# Varying a nanobody against a WbqC family protein

The target is a bacterial WbqC family protein.

Target sequence: MKIAIMQPYLFPYIGYFQLINAVDTFVIYDDVQFVNRGWINRNHILVNNEKSMFTFSLKKDSSRLKINERFFSMHFKSDRDAFLKKLSSNYKKSQNFVDVYNLIEEILDAMDHAEDISKLIVRSLQRICDYLKIHTPFVVASELKINPEARGENRIIEINKHLNSTQYINPIGGIELYSSEHFLNHNINLQFLKPRLTKYRQLKDEFTPWLSIIDILMFNSKEEISEMLTEFDLVHGSMIHSI

Starting nanobody, numbered sequentially along the chain: EVQLVESGGGLVQPGGSLRLSCAASGFTFSDYTMSWVRQAPGKGLEWIGRINSKGRTLYNPSLKSLVTISRDNSKNTLYLQMNSLRAEDTATYYCARDVSPGLFYLETSPDDIDYWGQGTTVTVSS

Here is the predicted structure of the unmutated complex.
């Protein structure tokens, strides 16, 4: 069995969905500390054809709280309305605007900011997976009843063991954090997913990469995206080329 | 307040070597990934590489054989060693605090940098 374990990200880059599509079970890592300046509640879209950050603000709270203990701010409805206007103003000429705008509006309208951000984001990920015909089942890490003292790499290994997983796929960024040898000592094969950069037409001739899934949905057919979901390489940790 | 101050720039002959330093203050240096970025005159920013809190490095593939990044956490100092310098390496070199999530791509973008140094200029000329 292959698994991936990821913090919940709102409207993430396509690599997130490549990862969901590549595994047998996708684990939502909701019970780790929320870290500011990550991709949980923010990402990029095009504004006036330039890369621009959007953020859905969180309720102010302790920096020690877990992702599943954090909430969107009392201004969520305002953030939603501003975001939807931003999408309409900047993507109206995109080939799939109507279908994608309605999808994003439906997702955001269903969000109750009295629920924690992990639950809300998981539902958004599932809705986008349904749109893309990705059927991978989700499991929520906090519901697995794993030892609460297990942390870091060891917690990842314990989740794999609990699920009887022998293959773990991590985003390429973790190649600096995890030891393939340590995972192998626990009978887990560690691989890293590295997306290929696939250019597509946006509104301008110059291509802006590394945007939210929203940009890809706006400009590409479901058939084109289905091909993009497999456009990655799997890298072993022992193949690190840096010194 | 976070401050990053580069030093060690100057004029160097082609084929020469140079070591840049960056003095960090106002934050727990040992907890952060740090990057070097350069900008040649009239050109865009080019990410050189980074070093994480555990001392692991990652380099721009086009520069990998030319540079070495290191850190001394006891002195709150980041280093860039450059060897076999060429005229095309003439640029302003920036120390940068890297907050890249580093998830699906390895290169650091300018949006992943929350604090920049003032820069130090390196000129490679005979």
């Amino acid at each position: 069995m292959k698994i991936a374990i990821m913090q919940p990200y709102l409207f993430p880059y396509i690599g997130y969905f490549q990862l969901i599509n590549a595994v047998d079970t996708f684990v939502i890592y909701d019970d780790v500390q929320f870290v500011n300046r990550g991709w949980i509640n923010r990402n990029h879209i095009l504004v006036n054809n330039e890369k621009s950050m959007f953020t859905f603000s969180l309720k102010k709270d302790s920096s020690r709280l877990k992702i599943n203990e954090r909430f969107f701010s009392m201004h969520f409805k305002s953030d939603r309305d501003a975001f939807l206007k931003k999408l309409s103003s900047n993507y109206k000429k995109s080939q799939n605007f109507v279908d994608v705008y309605n999808l994003i509006e439906e997702i955001l309208d269903a969000m109750d900011h009295a629920e924690d951000i992990s639950k809300l984001i998981v539902r958004s990920l599932q809705r986008i997976c349904d749109y893309l015909k990705i059927h991978t089942p989700f499991v929520v890490a906090s519901e697995l009843k794993i030892n609460p003292e297990a942390r870091g790499e060891n917690r990842i290994i314990e989740i794999n063991k609990h699920l009887n997983s022998t293959q773990y796929i991590n985003p390429i960024g973790g190649i600096e954090l995890y030891s393939s040898e340590h995972f192998l000592n626990h009978n887990i094969n560690l691989q890293f997913l590295k997306p290929r950069l696939t250019k597509y037409r946006q509104l301008k001739d110059e291509f802006t990469p590394w945007l939210s899934i929203i940009d890809i949905l706006m400009f590409n057919s479901k058939e084109e995206i289905s091909e993009m979901l497999t456009e990655f390489d799997l890298v072993h940790g022992s193949m690190i080329h840096s010194i | 307040e976070v401050q990053l101050v580069e030093s060690g720039g100057g004029l160097v002959q082609p084929g020469g070597s140079l070591r840049l330093s960056c003095a960090a203050s106002g934050f727990t240096f040992s907890d952060y990934t740090m990057s070097w970025v350069r900008q040649a005159p009239g050109k865009g920013l080019e990410w050189i590489g980074r070093i994480n809190s555990k001392g692991r490095t990652l380099y721009n593939p086009s520069l990998k054989s030319l540079v070495t990044i290191s850190r001394d956490n006891s002195k709150n100092t980041l280093y860039l060693q450059m060897n076999s310098l060429r005229a095309e390496d003439t640029a302003t070199y920036y120390c940068a605090r890297d907050v890249s999530p580093g998830l699906f791509y390895l290169e650091t973008s300018p949006d992943d940098i929350d604090y920049w140094g003032q820069g130090t200029t390196v000129t490679v000329s005979s």

All structures and binding outcomes here are computed predictions, not measurements.

## Step 1: R56L/Y105P

What happens when the binder trades a CDR2 arginine for leucine and a CDR3 tyrosine for proline?

Result: The variant scores below the start and is dropped. Neither design is placed reliably on the target, so contacts cannot explain why.

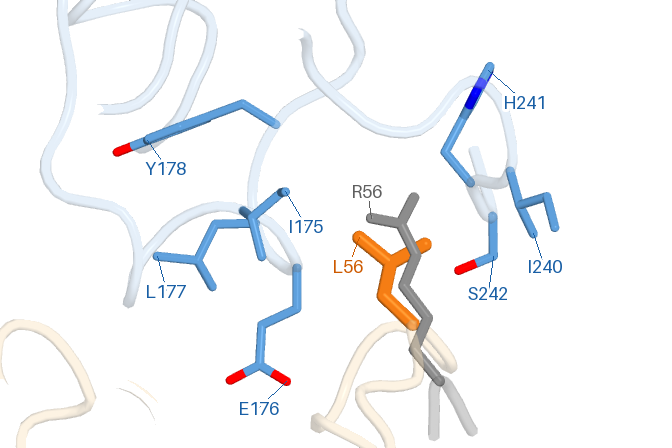
R56L, with the old side chain gray, the new one orange, and target residues including I175, E176 and L177 blue. Each close-up shows one of several predicted models, with close polar atoms joined by dashes; the text follows the consensus of the predictions, so the two can differ.

## Step 2: K54P/D112E

Does a proline in CDR2 matter when paired with a longer acidic side chain in CDR3?

Result: Computed binding is about the same. The pair appears tolerated, but the pose stays uncertain and the start is kept.

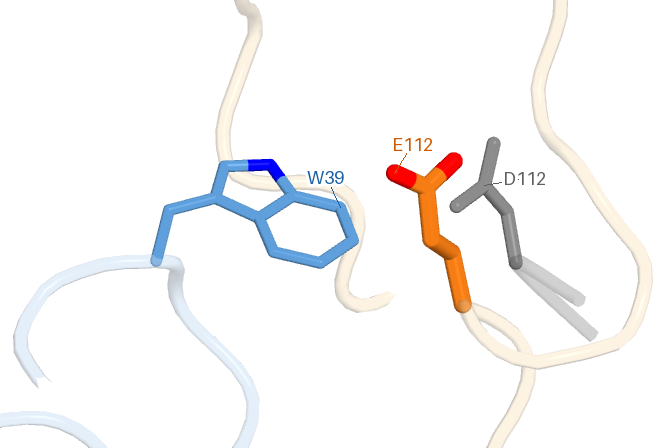
D112E, shown with target W39.

## Step 3: P101M/F104N

How does CDR3 respond when two rings give way to a flexible methionine and a small, polar asparagine?

Result: Predicted affinity is lower, so neither mutation is kept. There is no dependable pose from which to read a cause.

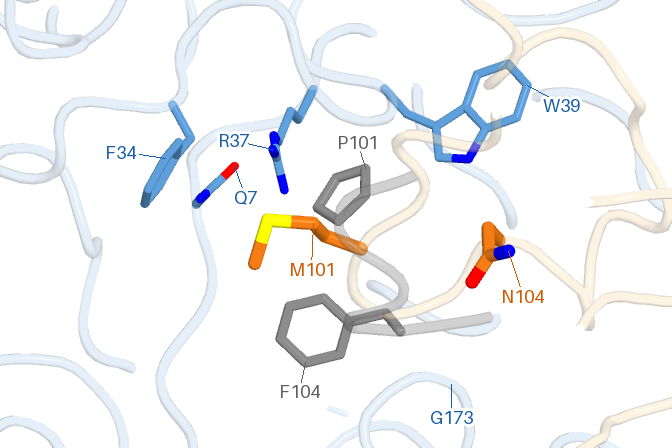
P101M/F104N with target F34, R37 and W39, the old binder laid onto the new pose.

## Step 4: Y59V/F104I

What if branched aliphatic side chains replace an aromatic in each of CDR2 and CDR3?

Result: The pair is predicted to be damaging, and the start remains the best design so far. Again the pose is unresolved. Both variants lacking the binder's F104 have fared worse, which hints that its ring matters, though neither changes it alone.

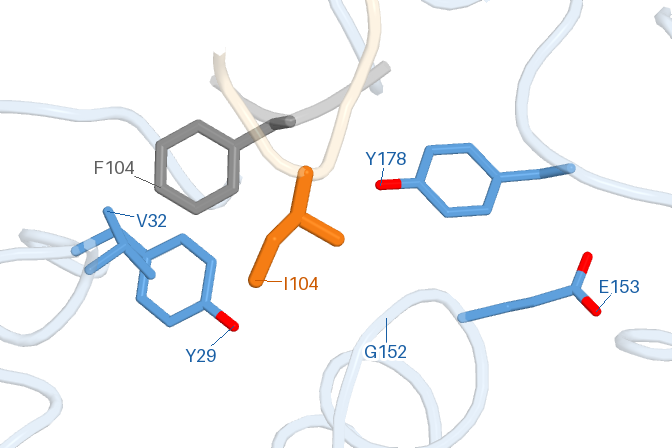
F104I with target Y29, V32 and Y178, the old binder laid onto the new pose.

## Step 5: G102M/L103P

What comes of swapping a CDR3 glycine for methionine and the neighboring leucine for proline?

Result: Computed binding goes up, making this the best design so far. The nanobody now takes a defined pose. Its M102 rests against target Y13 and W39, while its P103 meets target Y9 and P171 and forms a backbone-to-backbone hydrogen bond with target G173.

Methionine offers these aromatics a pliable, nonpolar surface that glycine lacks. Losing glycine and gaining proline may also stiffen the loop, so both mutations could contribute.

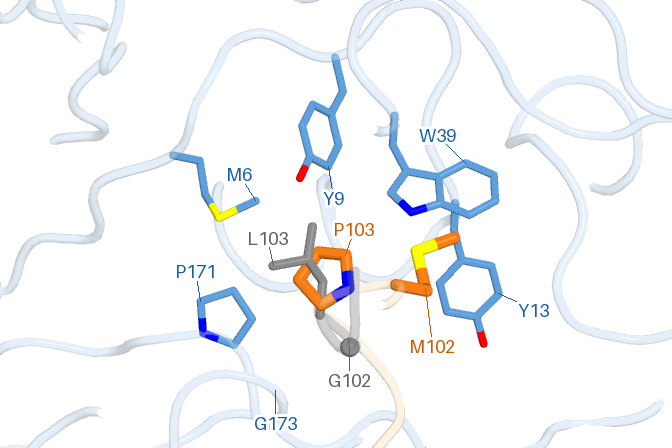
G102M/L103P among target Y9, Y13, W39, P171 and G173.

## Step 6: Y105R/L106Y

Further along CDR3, what is the effect of arginine at 105 and tyrosine at 106?

Result: This variant scores far above the best design so far and takes its place. Binder R105 lies against target W210, as the tyrosine did. Binder Y106 keeps leucine's contact with target I172 and reaches I175 instead of I243.

Elsewhere, binder L58, M102 and P103 gain contacts with target I175, W210 and W39, respectively, while binder D111 lets go of target R42, H44 and M53. Broader nonpolar packing may explain the gain, but neither mutation can be credited alone.

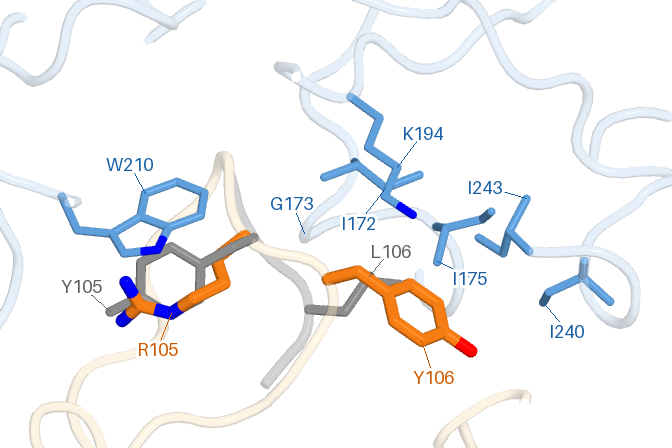
Y105R/L106Y with target I172, I175, W210 and I243.

## Step 7: S100V/F104V/D114T

How does the design fare with two valines and a threonine introduced into CDR3?

Result: Predicted affinity is much lower, the pose becomes uncertain, and the step 6 design stays. In that design, binder F104 sits in a pocket of target M6, Y13, G15, Y16, L19, P171, L193 and P195. Binder S100 hydrogen-bonds to the backbone of target R37, and binder D114 forms a salt bridge with that arginine.

Valine is probably too small for the pocket, but the lost hydroxyl and negative charge may share the blame.

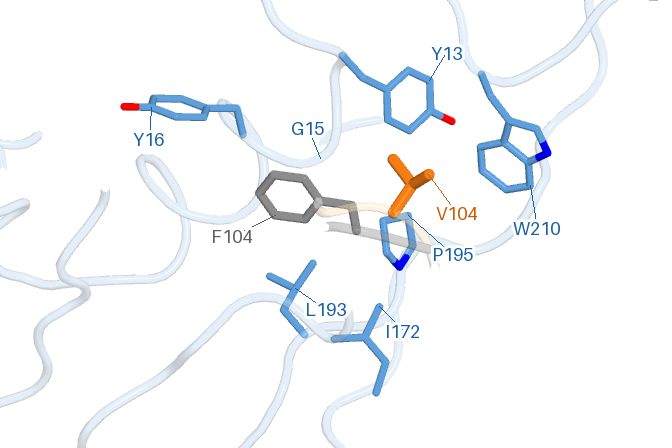
F104V with target Y13, G15, Y16, L193 and P195.

## Step 8: L58H/P103L

What follows when CDR2 takes a histidine and CDR3 position 103 returns to leucine?

Result: Computed binding goes down sharply, no reliable pose remains, and the pair is discarded. Binder L58 had leaned on target I175, a nonpolar partner likely less suited to histidine. Binder P103 had nestled among target Y9, W39 and P171, where the larger leucine may fit poorly.

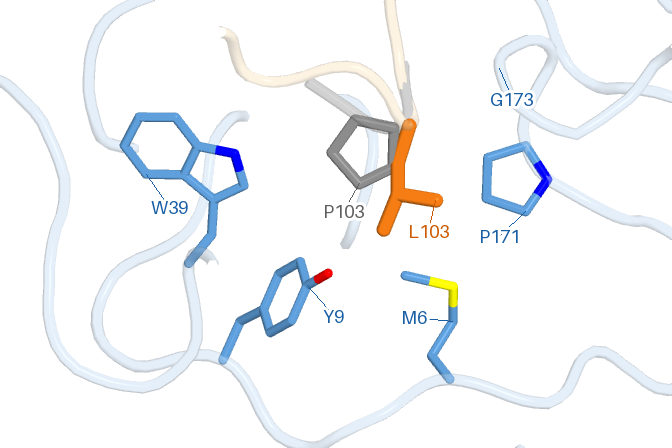
P103L with target Y9, W39, P171 and G173.

## Step 9: N52S/M102G

What does trimming do, with serine at CDR2 position 52 and glycine back at CDR3 position 102?

Result: The variant scores below the best design so far and is set aside. Binder N52 only grazed target E176, and serine makes no lasting contact. Binder M102 had pressed against target Y13 and W210, whereas glycine just brushes W39 and G173.

Other contacts rearrange: binder R50 gains a hydrogen bond to target G173, for example, while binder R56 loses one to target E176. The missing methionine is a plausible cause, though it is not tested alone.

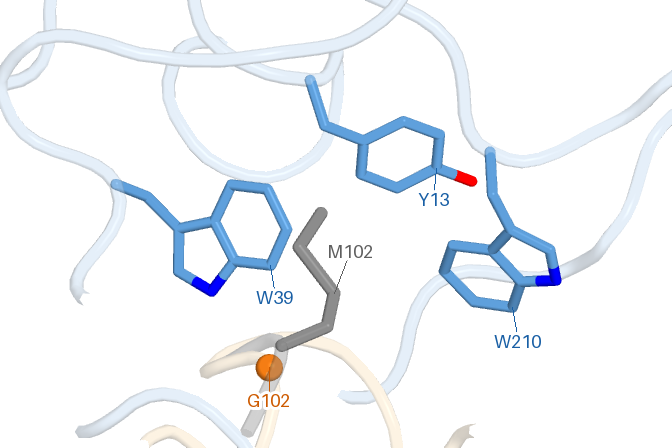
M102G with target Y13, W39 and W210.

## Step 10: R56W/Y106V

How does a bulky tryptophan in CDR2 combine with a smaller valine in CDR3?

Result: The combination is predicted to be severely damaging and is not kept. Binder R56 had hydrogen-bonded to the backbone of target E176 and L177. Tryptophan touches both residues but makes neither bond. Binder V106 still reaches target I172, but target I175 loses its contacts with binder positions 106 and 58. This target loop seems to favor hydrogen-bond donors for its backbone and nonpolar cover for I175.

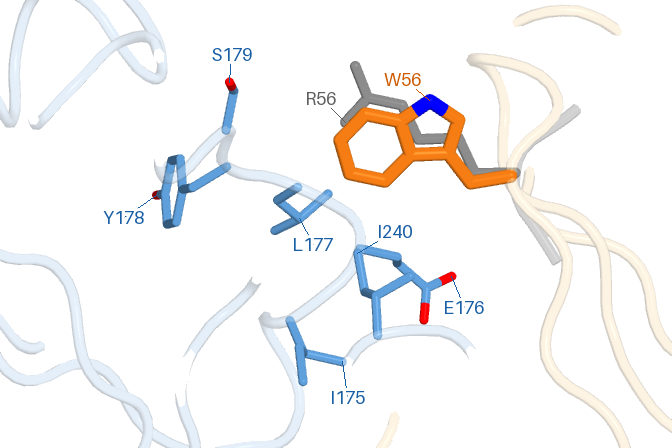
R56W with target I175, E176, L177 and Y178.

## Step 11: N52S/P101L/P103L

What if the CDR3 prolines at 101 and 103 become leucines, alongside serine at CDR2 position 52?

Result: Predicted affinity is far lower, so the step 6 design carries on. The pose shifts, with binder S52 now against target E176. The binder's backbone at 101 hydrogen-bonds to target Y9 instead of W39, and the new leucine there meets target V35.

Binder L103 keeps the backbone bond to target G173 but loses proline's packing against Y9, W39 and P171. Binder L58 and M102 also part from target I175 and W210. As in step 8, leucine looks ill suited to 103, although other mutations accompany it.

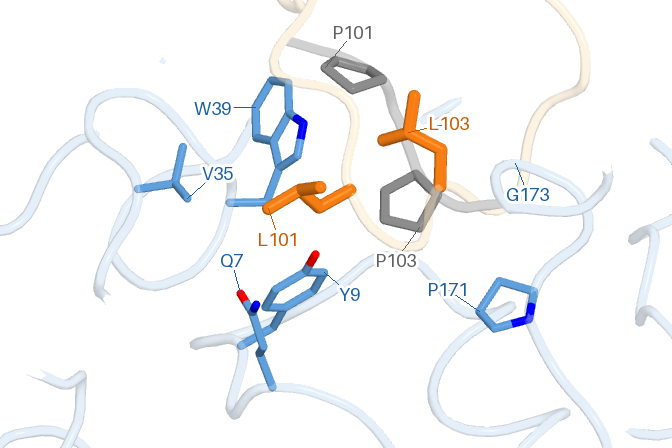
P101L/P103L with target Y9, V35, W39 and G173.

## Step 12: R97Y/R105E

What happens when two CDR3 arginines become a tyrosine and a glutamate?

Result: This variant scores far below the best design so far and is dropped. Binder R97 had been near the like-charged target R37, and tyrosine finds no steady partner. Binder E105 still touches target W210, but binder P103 loses target W39, and binder D111 loses its salt bridge to target K51.

A negative charge may be a poor match for the tryptophan ring, or R97 may help support the loop. The contacts do not settle which.

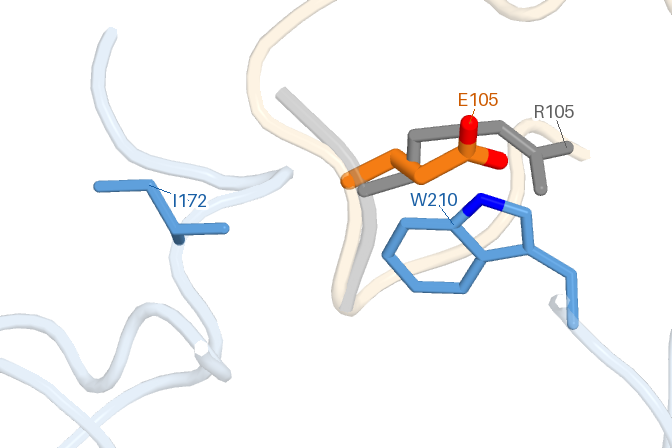
R105E with target I172 and W210.

## Step 13: S100D/R105A

How does CDR3 take an aspartate at 100 and an alanine at 105?

Result: Computed binding goes down, and the step 6 design stands. Binder D100 touches target R37 but lacks serine's hydrogen bond to its backbone, and no salt bridge appears despite the opposite charges. Binder A105 still meets target W210, presumably with less surface. Either change could be responsible.

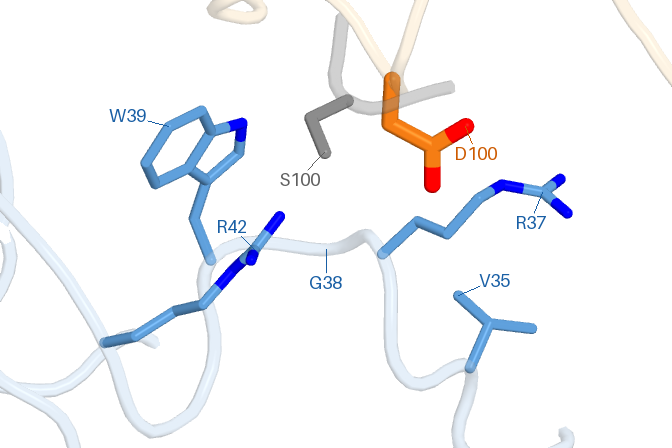
S100D with target R37, G38 and W39.

## Step 14: R50Y/D111Y

What is the effect of tyrosines in place of a CDR2 arginine and a CDR3 aspartate?

Result: Predicted affinity is much lower, the pose is no longer dependable, and the pair is rejected. Binder R50 had formed a salt bridge with target E176, and binder D111 another with target K51. Neutral tyrosine can reproduce neither, which probably contributes to the drop.

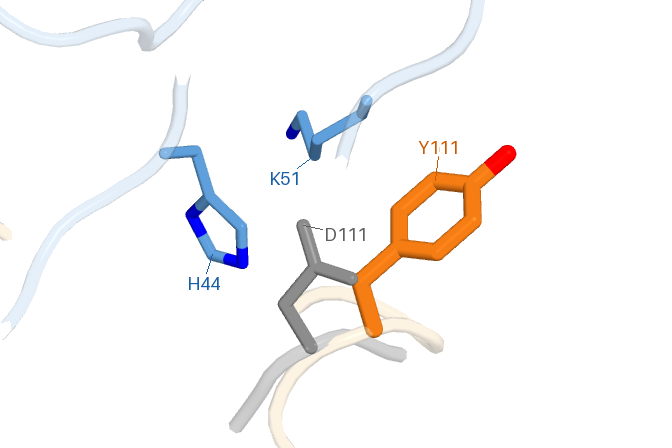
D111Y with target H44 and K51, the variant laid onto the earlier design's pose.

## Step 15: P103N/R105Y/Y106F

What does CDR3 do with asparagine at 103, tyrosine restored at 105 and phenylalanine at 106?

Result: The trio is predicted to be advantageous and is carried forward. Binder N103 keeps the backbone bond to target G173 and trades proline's packing for a hydrogen bond to target W39, so proline does not appear essential here. Binder Y105 lies against target W210, as arginine did, and binder F106 contacts target I243 instead of I172 and I175.

Binder P101 now rests on target W39. Binder M102 leaves target Y13 and W210 for M6 and adds a backbone hydrogen bond to target Y9. Binder D111 loses its salt bridge to target K51, suggesting that bridge is dispensable. The gain belongs to the three mutations together.

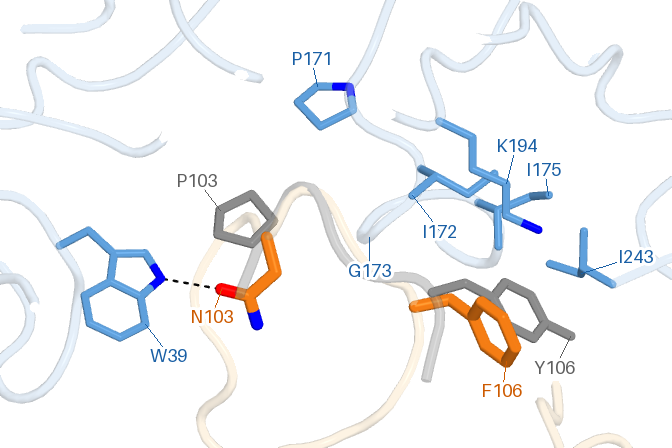
P103N/Y106F with target W39, I172, G173, I175 and I243.

## The design with G102M/L103N/L106F

The step 15 design is the best overall and scores far above the start, with a confidently modelled interface.

Final nanobody: EVQLVESGGGLVQPGGSLRLSCAASGFTFSDYTMSWVRQAPGKGLEWIGRINSKGRTLYNPSLKSLVTISRDNSKNTLYLQMNSLRAEDTATYYCARDVSPMNFYFETSPDDIDYWGQGTTVTVSS

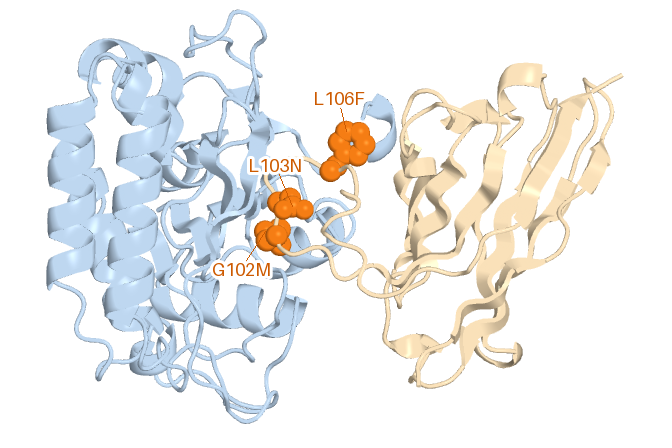
The whole final complex, with the target pale blue, the binder pale orange, and side chains that differ from the start as orange spheres.

## What this target wants from a binder

The predictions favor an interface centered on binder CDR3 positions 101 to 106. F104 fills the largely hydrophobic pocket around target Y13, Y16 and L193. Beside it, the preferred binder has proline at 101 against target W39, a long nonpolar side chain at 102, and a compact asparagine or proline at 103, bonded through its backbone to target G173. Position 105 suits tyrosine or arginine against target W210, and 106 suits an aromatic.

Around this core, the predictions favor binder arginines at 50 and 56 for target E176 and the nearby backbone, a nonpolar L58 against target I175, and serine retained at 100.

They disfavor shrinking binder positions 102, 104 or 106, placing leucine at 103 or acids at 100 or 105, and exchanging the CDR2 arginines for aromatics. Every step combines mutations, so each of these single-position preferences remains an inference.